# Shaping a minibinder against a plant 5'-deoxynucleotidase

The target is a 5'-deoxynucleotidase from a flowering plant (Mesangiospermae), possibly one domain of it: MKMDRAVSGFGSGSGCSAHGHSSSSPASAIDFLTLCHRLKSTKRKGWINHGIKGPESIADHMYRMALMALIADDLPGVNRERCVKIAIVHDIAEAIVGDITPSDGVPKEKKSRMEQEALDEMCKVLGGGMRAEEIKELWLEYENNSSLEANLVKDFDKVEMILQALEYETEHGKVLDEFFLSAAGKIQTEIGKKWAAEITSRRNSRSANQPN

The starting binder has 64 residues and three helices: QISYSQRTIKLAQSLLEFVENGKFEDNSFLRENYDSAEEAVEGLKEQIEILEIIEKEEEEEEEQ

In silico complex, binder last:
Amino acid sequence: MKMDRAVSGFGSGSGCSAHGHSSSSPASAIDFLTLCHRLKSTKRKGWINHGIKGPESIADHMYRMALMALIADDLPGVNRERCVKIAIVHDIAEAIVGDITPSDGVPKEKKSRMEQEALDEMCKVLGGGMRAEEIKELWLEYENNSSLEANLVKDFDKVEMILQALEYETEHGKVLDEFFLSAAGKIQTEIGKKWAAEITSRRNSRSANQPN
Amino acid sequence: QISYSQRTIKLAQSLLEFVENGKFEDNSFLRENYDSAEEAVEGLKEQIEILEIIEKEEEEEEEQ
């Protein structure tokens, strides 16, 4: 509290300060971005679990999802820029909790609580305010699948995964059927379905026993 | 040699049979990807249908 703080909208006079409109200090911004470095250095566990050496980071995955949002055709009622923001925010809590996969045996409810707590901590490090509130809103929108934008980005998560699986099959000479199985039937948007079909077609243009 | 779609269909059919024989809890992939045996049956059947459509469309393009 903060007994000295006035409500937002304090006038030109002195004697009141409102923190609802303050930006992050440079120190808080750098502390936040330093935490976010972990997204760049943490390898996606699903690939590790399937023996892929030197796999993509969490940040690599998020980045390509954002590119998907940028190049997708316009859709009525969908805000492209919000899709880009959701893509770069949706896994941000993994900077603290890491990449928790279903194979780790963590119940979905517990995982959600851990990620929410991590997000709250990251927002405190950033110093709160409008930018932190936006990050929380975007993260929750994705978690709850509560908008057309979130629905689209959920599809991009699956499409990005199967595209990466196709690339790894080629690069590492492995068969990664489980990734394709886990995504098929779960993609809801027309763009997601069209892109998944193209990826499957490219996969089929190779022999199932194709050498490395 | 078979296409990746045909390979994936065979794997989905094998998993579907596993679930229908009451062994959902015995397969880690099924537990990791579905909340229940009922959800798994629906998802695997839908997967097979989608892949069969893709295979049929690719066959039609090759005939042109």

The site centers on two stretches of the target, Asp177 to Lys186 and Ala197 to Ser207, with Pro102, Ser103 and Lys108 contributing as well. Every residue we number above 100 belongs to the target, and the rest belong to the binder. All structures here are predicted, and every judgment of binding is computed from them rather than measured. Each design is compared with the best one so far, which we call the parent sequence.

## Around target Leu181 and Asn204

Binder Phe29, in helix 2, rests against target Glu178, Leu181 and Ser182. Is the Phe29→Leu design predicted to bind more strongly?

No, it is predicted to bind more weakly, so we keep Phe29. The binder cannot be placed reliably on the target, leaving us no new contacts to inspect. Leucine is still hydrophobic, but perhaps it cannot cover this patch as a broad, nonpolar ring does.

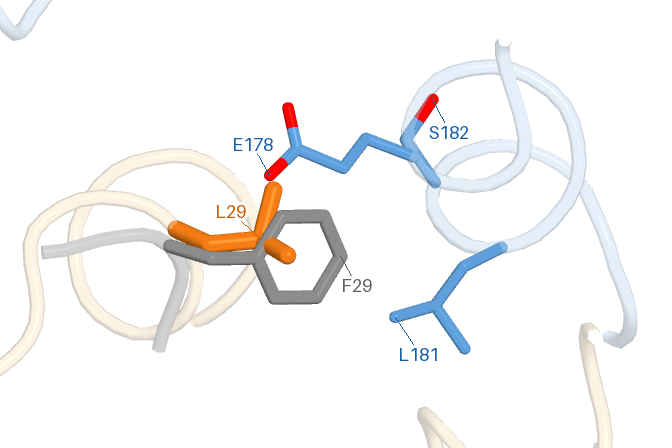
Phe29→Leu is shown with the old side chain in gray, the new one in orange, and target Glu178, Leu181 and Ser182 in blue. Each close-up shows one of several predicted models, with close polar atoms joined by dashes; some don't hold up in repeat predictions, and the text doesn't count them.

In helix 1, Tyr4 lies against target Arg203, Arg206 and Ser207, while its backbone hydrogen-bonds to Asn204. If Tyr4→Ala were the only change, would binding remain the same?

No, predicted binding increases, and Ala4 enters the parent sequence. Alanine keeps the Arg203 contact and the backbone bond. Elsewhere, binder Leu11 gains contact with Glu178 and Leu181, while Asn33 and Tyr34 let go of Lys186. Removing the bulky ring may let helix 1 settle more comfortably.

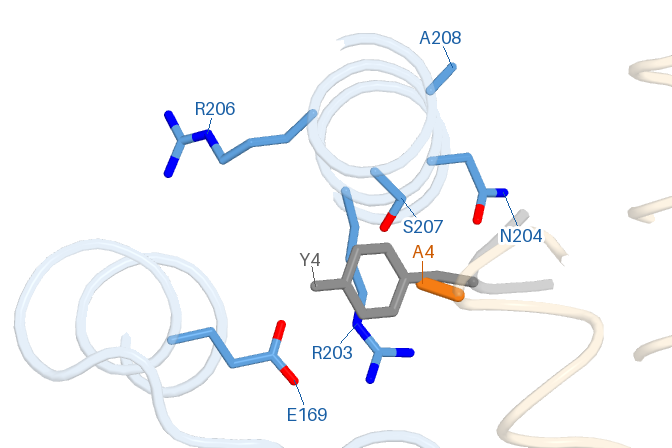
Tyr4→Ala is shown with nearby target residues, including Arg203, Asn204, Arg206 and Ser207.

Glu58, in helix 3, hydrogen-bonds to target Asn204. If we swap in Glu58→Gln, does the binder hold on any differently?

Yes, it is predicted to hold on better, and we carry Gln58 forward. It hydrogen-bonds to Ser201, Asn204 and Ser205, and also to the backbone of Ser201. A charged glutamate side chain can only accept hydrogen bonds, whereas glutamine can also donate them, which probably suits this neutral, polar patch.

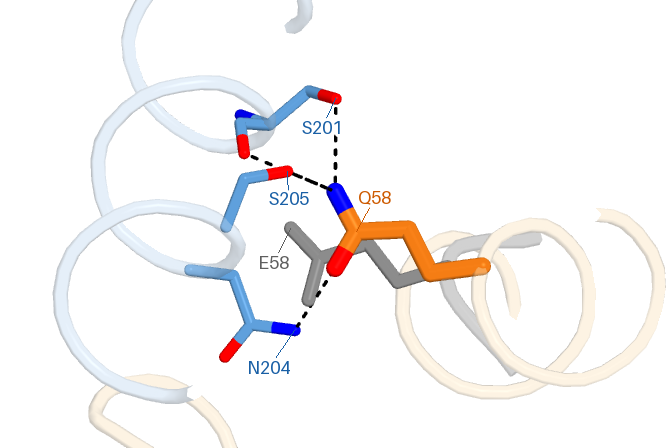
Glu58→Gln is shown beside target Ser201, Asn204 and Ser205, with the old binder laid onto the new pose.

Back in helix 1, Ser5 touches target Asn204 and hydrogen-bonds to it through both backbone and side chain. Is Ser5→Asn predicted to strengthen binding?

No, the computed binding is weaker, and the parent sequence stands. Asn5 keeps the contact and the backbone bond but loses the side-chain bond. Farther away, binder Tyr34 loses its contacts with Ala184 and Lys186. In this pose, the longer side chain seems to give up a hydrogen bond without finding another.

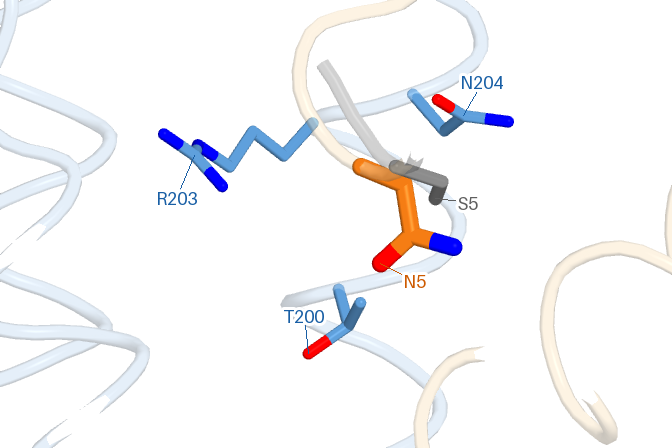
Ser5→Asn is shown with target Thr200, Arg203 and Asn204.

## The target loop at Ala184

Tyr34, in the binder loop after helix 2, leans on target Lys186 and hydrogen-bonds to the backbone of Ala184. With Tyr34→Phe as the only difference, would binding stay the same?

No, it is expected to increase, and Phe34 joins the parent sequence. The hydrogen bond goes with the hydroxyl, but the ring still meets Lys186, and binder Ala12 now reaches Leu181. Perhaps that bond did not repay the cost of taking the hydroxyl out of water.

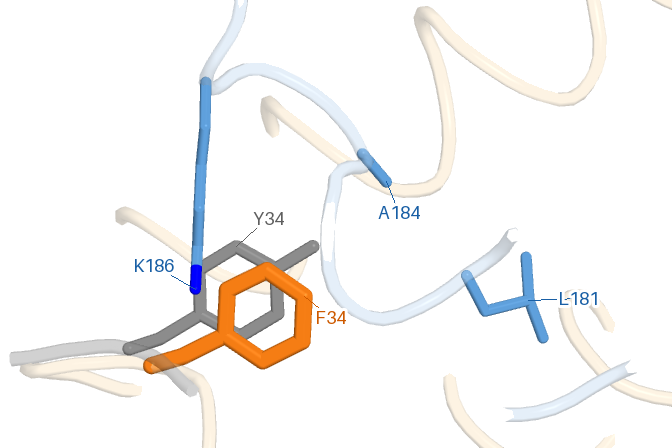
Tyr34→Phe is shown with target Leu181, Ala184 and Lys186.

Gln47 meets target Ala184 from helix 3. Does Gln47→Ile change the binder's hold?

Yes, the predicted hold is far weaker, so Gln47 stays. Isoleucine touches both Leu181 and Ala184, yet binder Ser3 loses its hydrogen bond to Asn204, and Ser5 no longer nestles against that residue. The local contacts do not explain so large a drop, though a branched, nonpolar side chain might shift how the binder sits.

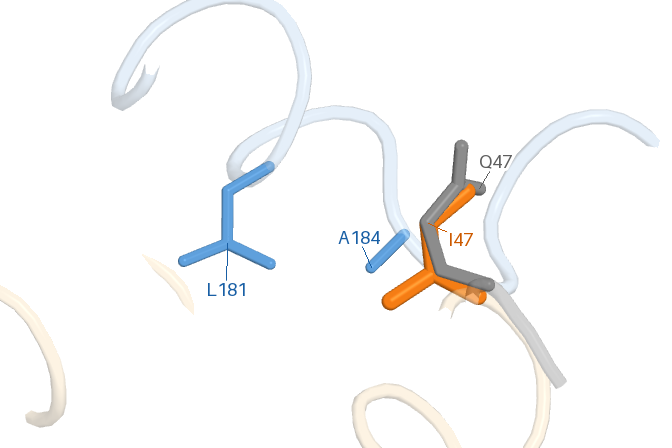
Gln47→Ile is shown beside target Leu181 and Ala184.

## Along the target helix bearing Arg203

Ala4 touches target Arg203 and bonds through its backbone to Ser207. Ser5, Glu55 and Gln58 all hydrogen-bond to Asn204, with Gln58 also reaching Ser201 and Ser205. Is a design combining Ala4→Gly, Ser5→Pro, Glu55→Gly and Gln58→Met predicted to bind more strongly?

No, it is predicted to bind far more weakly, and we keep none of these mutations. Gly4 only grazes Asp177 and Ser207, and Gly55 scarcely reaches Asn204. Pro5 and Met58 still touch Asn204, but the hydrogen bonds from all four positions are gone. Losing that network is a plausible cause, although we cannot single out one mutation.

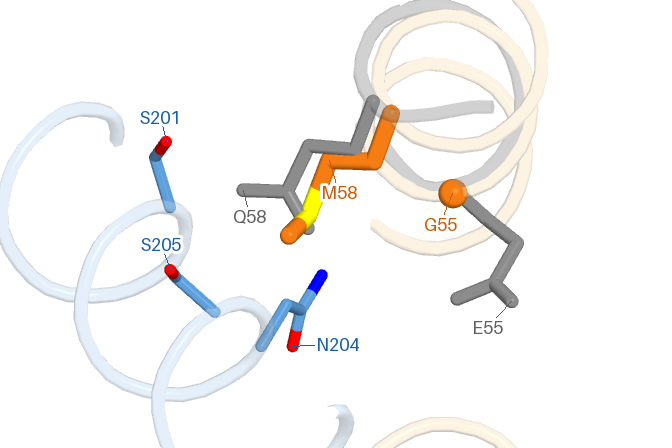
Gln58→Met and Glu55→Gly are shown with target Ser201, Asn204 and Ser205.

Now take Ala4 alone, still against target Arg203 and bonded to Ser207. Would Ala4→Asp leave binding unchanged?

Yes, predicted binding is about the same, and the parent sequence keeps alanine. Aspartate retains those contacts and adds a salt bridge to Arg206, but it also sits near the negatively charged Glu169. Attraction and repulsion may roughly cancel.

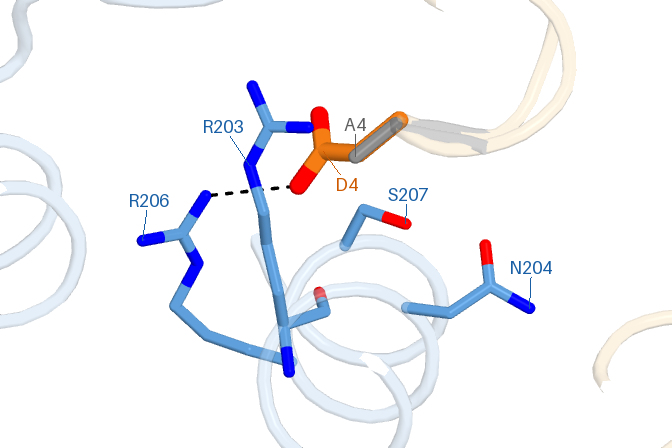
Ala4→Asp is shown among target Arg203, Asn204, Arg206 and Ser207.

## From target Asp177 across to Asn204

Leu11, in helix 1, rests on target Leu181. If we swap in Leu11→Lys, does the binder hold on any differently?

Not really: the modelled hold is much as before, and the parent sequence is unchanged. Lysine still touches Leu181 and adds a salt bridge to Asp177, while binder Ala12 loses its contact with Leu181. Charged groups must shed water to pair up, so the bridge may bring little net gain.

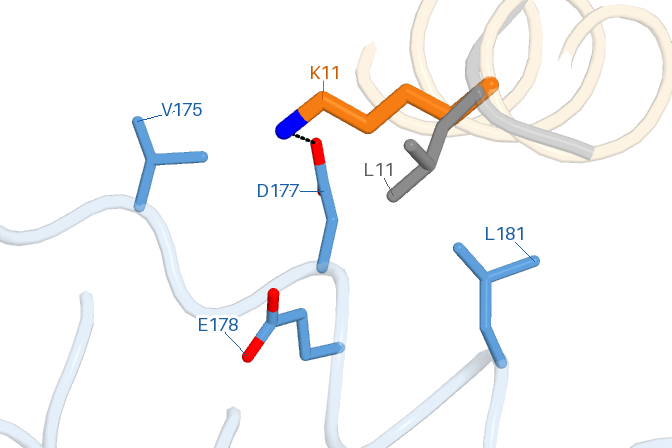
Leu11→Lys is shown with target Val175, Asp177, Glu178 and Leu181.

Thr8 hydrogen-bonds to target Asp177 and Arg203 and touches Leu181, while Phe29 covers Glu178, Leu181 and Ser182. Asn33 meets Ser182 and Lys186, and Gln58 bonds to Ser201, Asn204 and Ser205. Are Thr8→Tyr, Phe29→Arg, Asn33→Ser and Gln58→Phe together predicted to improve binding?

No, the prediction is for much weaker binding, and we set the design aside. No trustworthy arrangement of the complex emerges, so we have only chemistry to reason from. A charge replaces a nonpolar ring, and large rings replace two hydrogen-bonding side chains. Any of the four mutations could contribute.

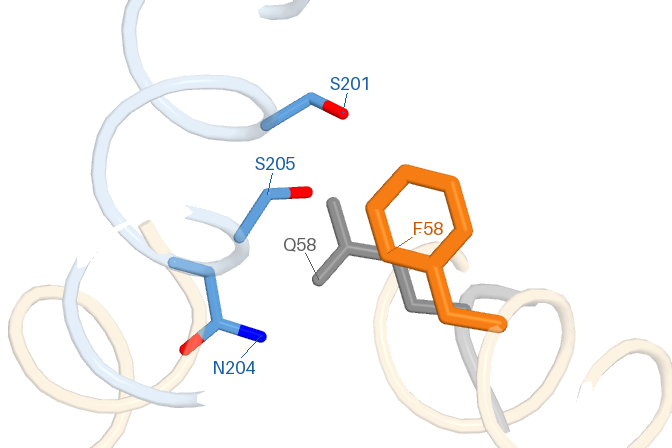
Gln58→Phe is shown near target Ser201, Asn204 and Ser205, with the variant laid onto the earlier design's pose.

Consider Phe29 by itself again, on target Glu178, Leu181 and Ser182. If Phe29→His were the only difference, would binding remain the same?

No, computed binding falls sharply, and phenylalanine stays. Histidine touches the same three residues, so the identity of its neighbors does not explain the loss. Its ring is smaller and more polar. Taken with the leucine result, this suggests that the patch prefers a side chain that is both broad and hydrophobic.

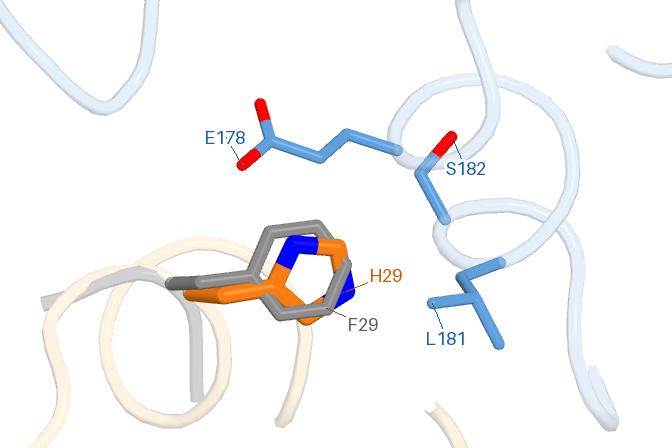
Phe29→His is shown against target Glu178, Leu181 and Ser182.

Ser5 still hydrogen-bonds to target Asn204 through backbone and side chain, in a parent sequence that now carries Phe34. Does Ser5→Asn alter the hold here?

Yes, the binder is predicted to hold on better, and Asn5 is adopted. It trades its Asn204 contacts for hydrogen bonds to Arg203 and the backbone of Thr200, which may account for the gain. Recall that this mutation lowered predicted binding when position 34 was tyrosine. A change elsewhere in the interface can apparently alter which partners a side chain reaches.

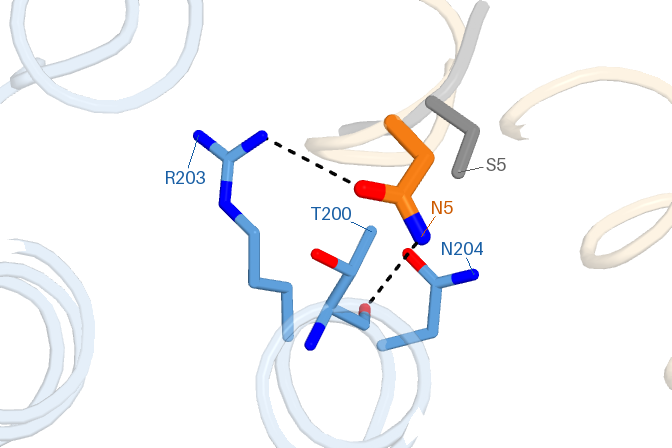
Ser5→Asn is shown beside target Thr200, Arg203 and Asn204.

Ser3 hydrogen-bonds to target Asn204, Ala4 touches Arg203, Thr8 bonds to Asp177 and Arg203, and both Thr8 and Leu11 meet Leu181. Is a design with Ser3→Thr, Ala4→Pro, Thr8→Leu and Leu11→Lys predicted to bind more strongly?

Yes, modelled binding is stronger, and all four enter the parent sequence. Thr3 keeps the Asn204 bond, Pro4 fits against Arg203 and Asn204, and Lys11 forms a salt bridge with Asp177. Leu8 gives up threonine's hydrogen bonds and lies across Asp177, Phe180 and Leu181. Meanwhile, binder Asn5 leaves Thr200 and Arg203 for a backbone bond to Asn204.

Better hydrophobic packing may help, and proline is often comfortable at the start of a helix. Still, no single mutation can take the credit, and Leu11→Lys alone made little difference earlier.

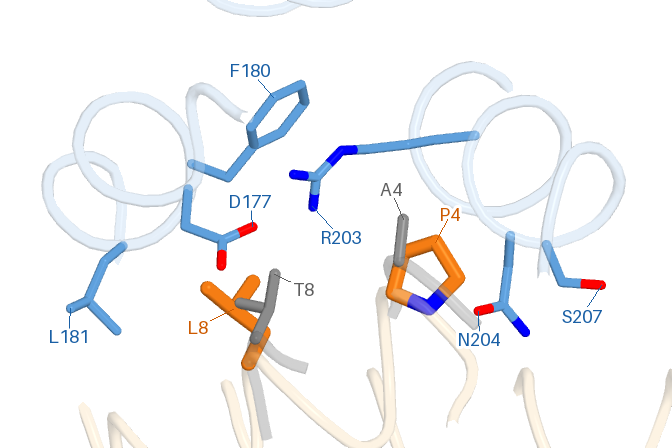
Thr8→Leu and Ala4→Pro are shown with target Asp177, Phe180, Leu181, Arg203, Asn204 and Ser207.

## Along binder helices 2 and 3

Ser28 sits next to Phe29 in helix 2 and has no lasting contact with the target. Would binding stay the same with Ser28→Pro?

Yes, it is expected to stay about the same, and we retain serine. Proline finds no regular partner either. It can disrupt a helix, but seems to be tolerated here.

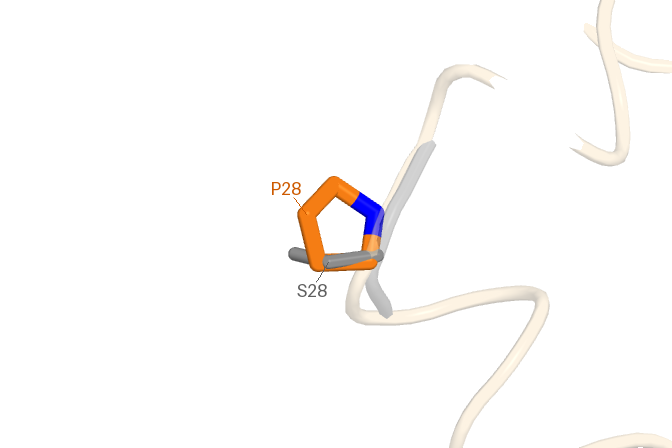
Ser28→Pro is shown with no target residue close enough to draw.

Ile50, in helix 3, also lacks a consistent target contact. If we swap in Ile50→Met, does the hold change?

Not appreciably, according to the prediction, so Ile50 remains. Methionine just brushes target Ala197 and Thr200, probably too lightly to matter.

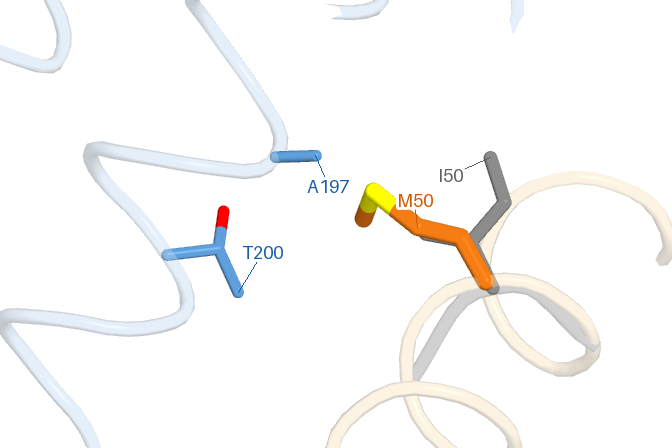
Ile50→Met is shown near target Ala197 and Thr200.

Glu42, earlier in helix 3, has no steady partner on the target. Is Glu42→Ala predicted to strengthen binding?

No, predicted binding is comparable, and we keep glutamate. Alanine does not engage the target either, and the lost charge seems to matter little to the interface.

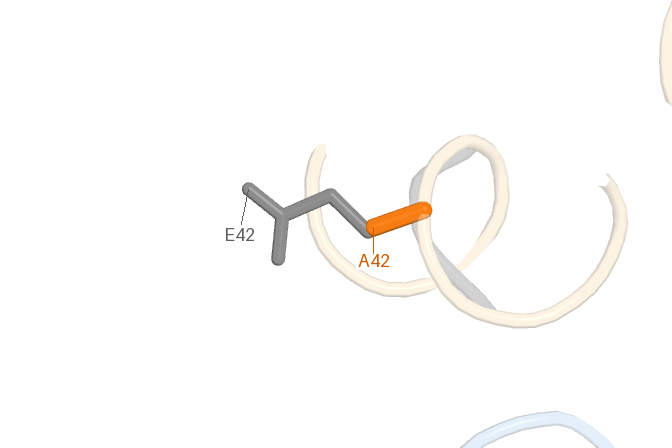
Glu42→Ala is shown with no target residue near enough to include.

## The whole interface

The best design overall carries Ser3→Thr, Tyr4→Pro (by way of alanine), Ser5→Asn, Thr8→Leu, Leu11→Lys, Tyr34→Phe and Glu58→Gln. It is predicted to bind far better than the starting binder, and its interface is modelled with confidence.

Its sequence is: QITPNQRLIKKAQSLLEFVENGKFEDNSFLRENFDSAEEAVEGLKEQIEILEIIEKEQEEEEEQ

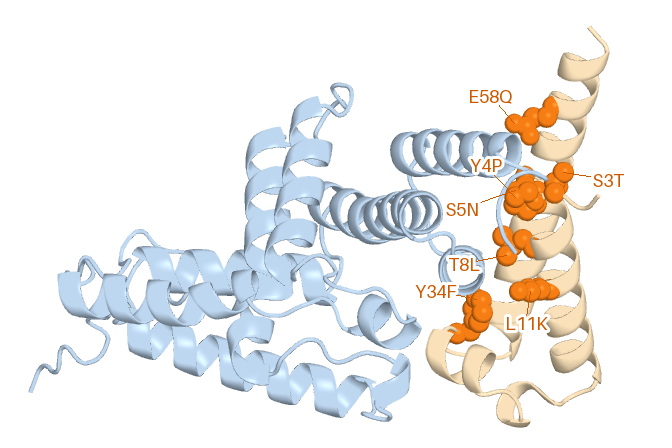
The whole final complex is shown with the target in pale blue, the binder in pale orange, and side chains that differ from the start as orange spheres.

So what does this target want from a binder? Around target Leu181, the predictions favor nonpolar packing, supplied by binder Leu8, Leu15 and Phe29, with Phe34 against nearby Ala184 and Lys186. Complementary charges border this patch in the best design: binder Arg7 and Lys11 pair with Asp177, Asp35 with Lys108, and Glu39 with Lys186. Simply adding a salt bridge, however, brings no clear predicted gain.

Around target Ser201 and Asn204, the predictions favor hydrogen-bonding partners, most clearly a neutral amide at binder position 58, accompanied by Thr3, Glu55 and the backbone of Asn5. They prefer a compact residue to tyrosine at position 4, while the value of asparagine at position 5 depends on the rest of the sequence. They also favor keeping Gln47, which in the best design bonds to the backbone of target Phe180.

The changes they argue against are leucine or histidine at position 29, isoleucine at position 47, and combinations that strip away the hydrogen bonds around target Asn204.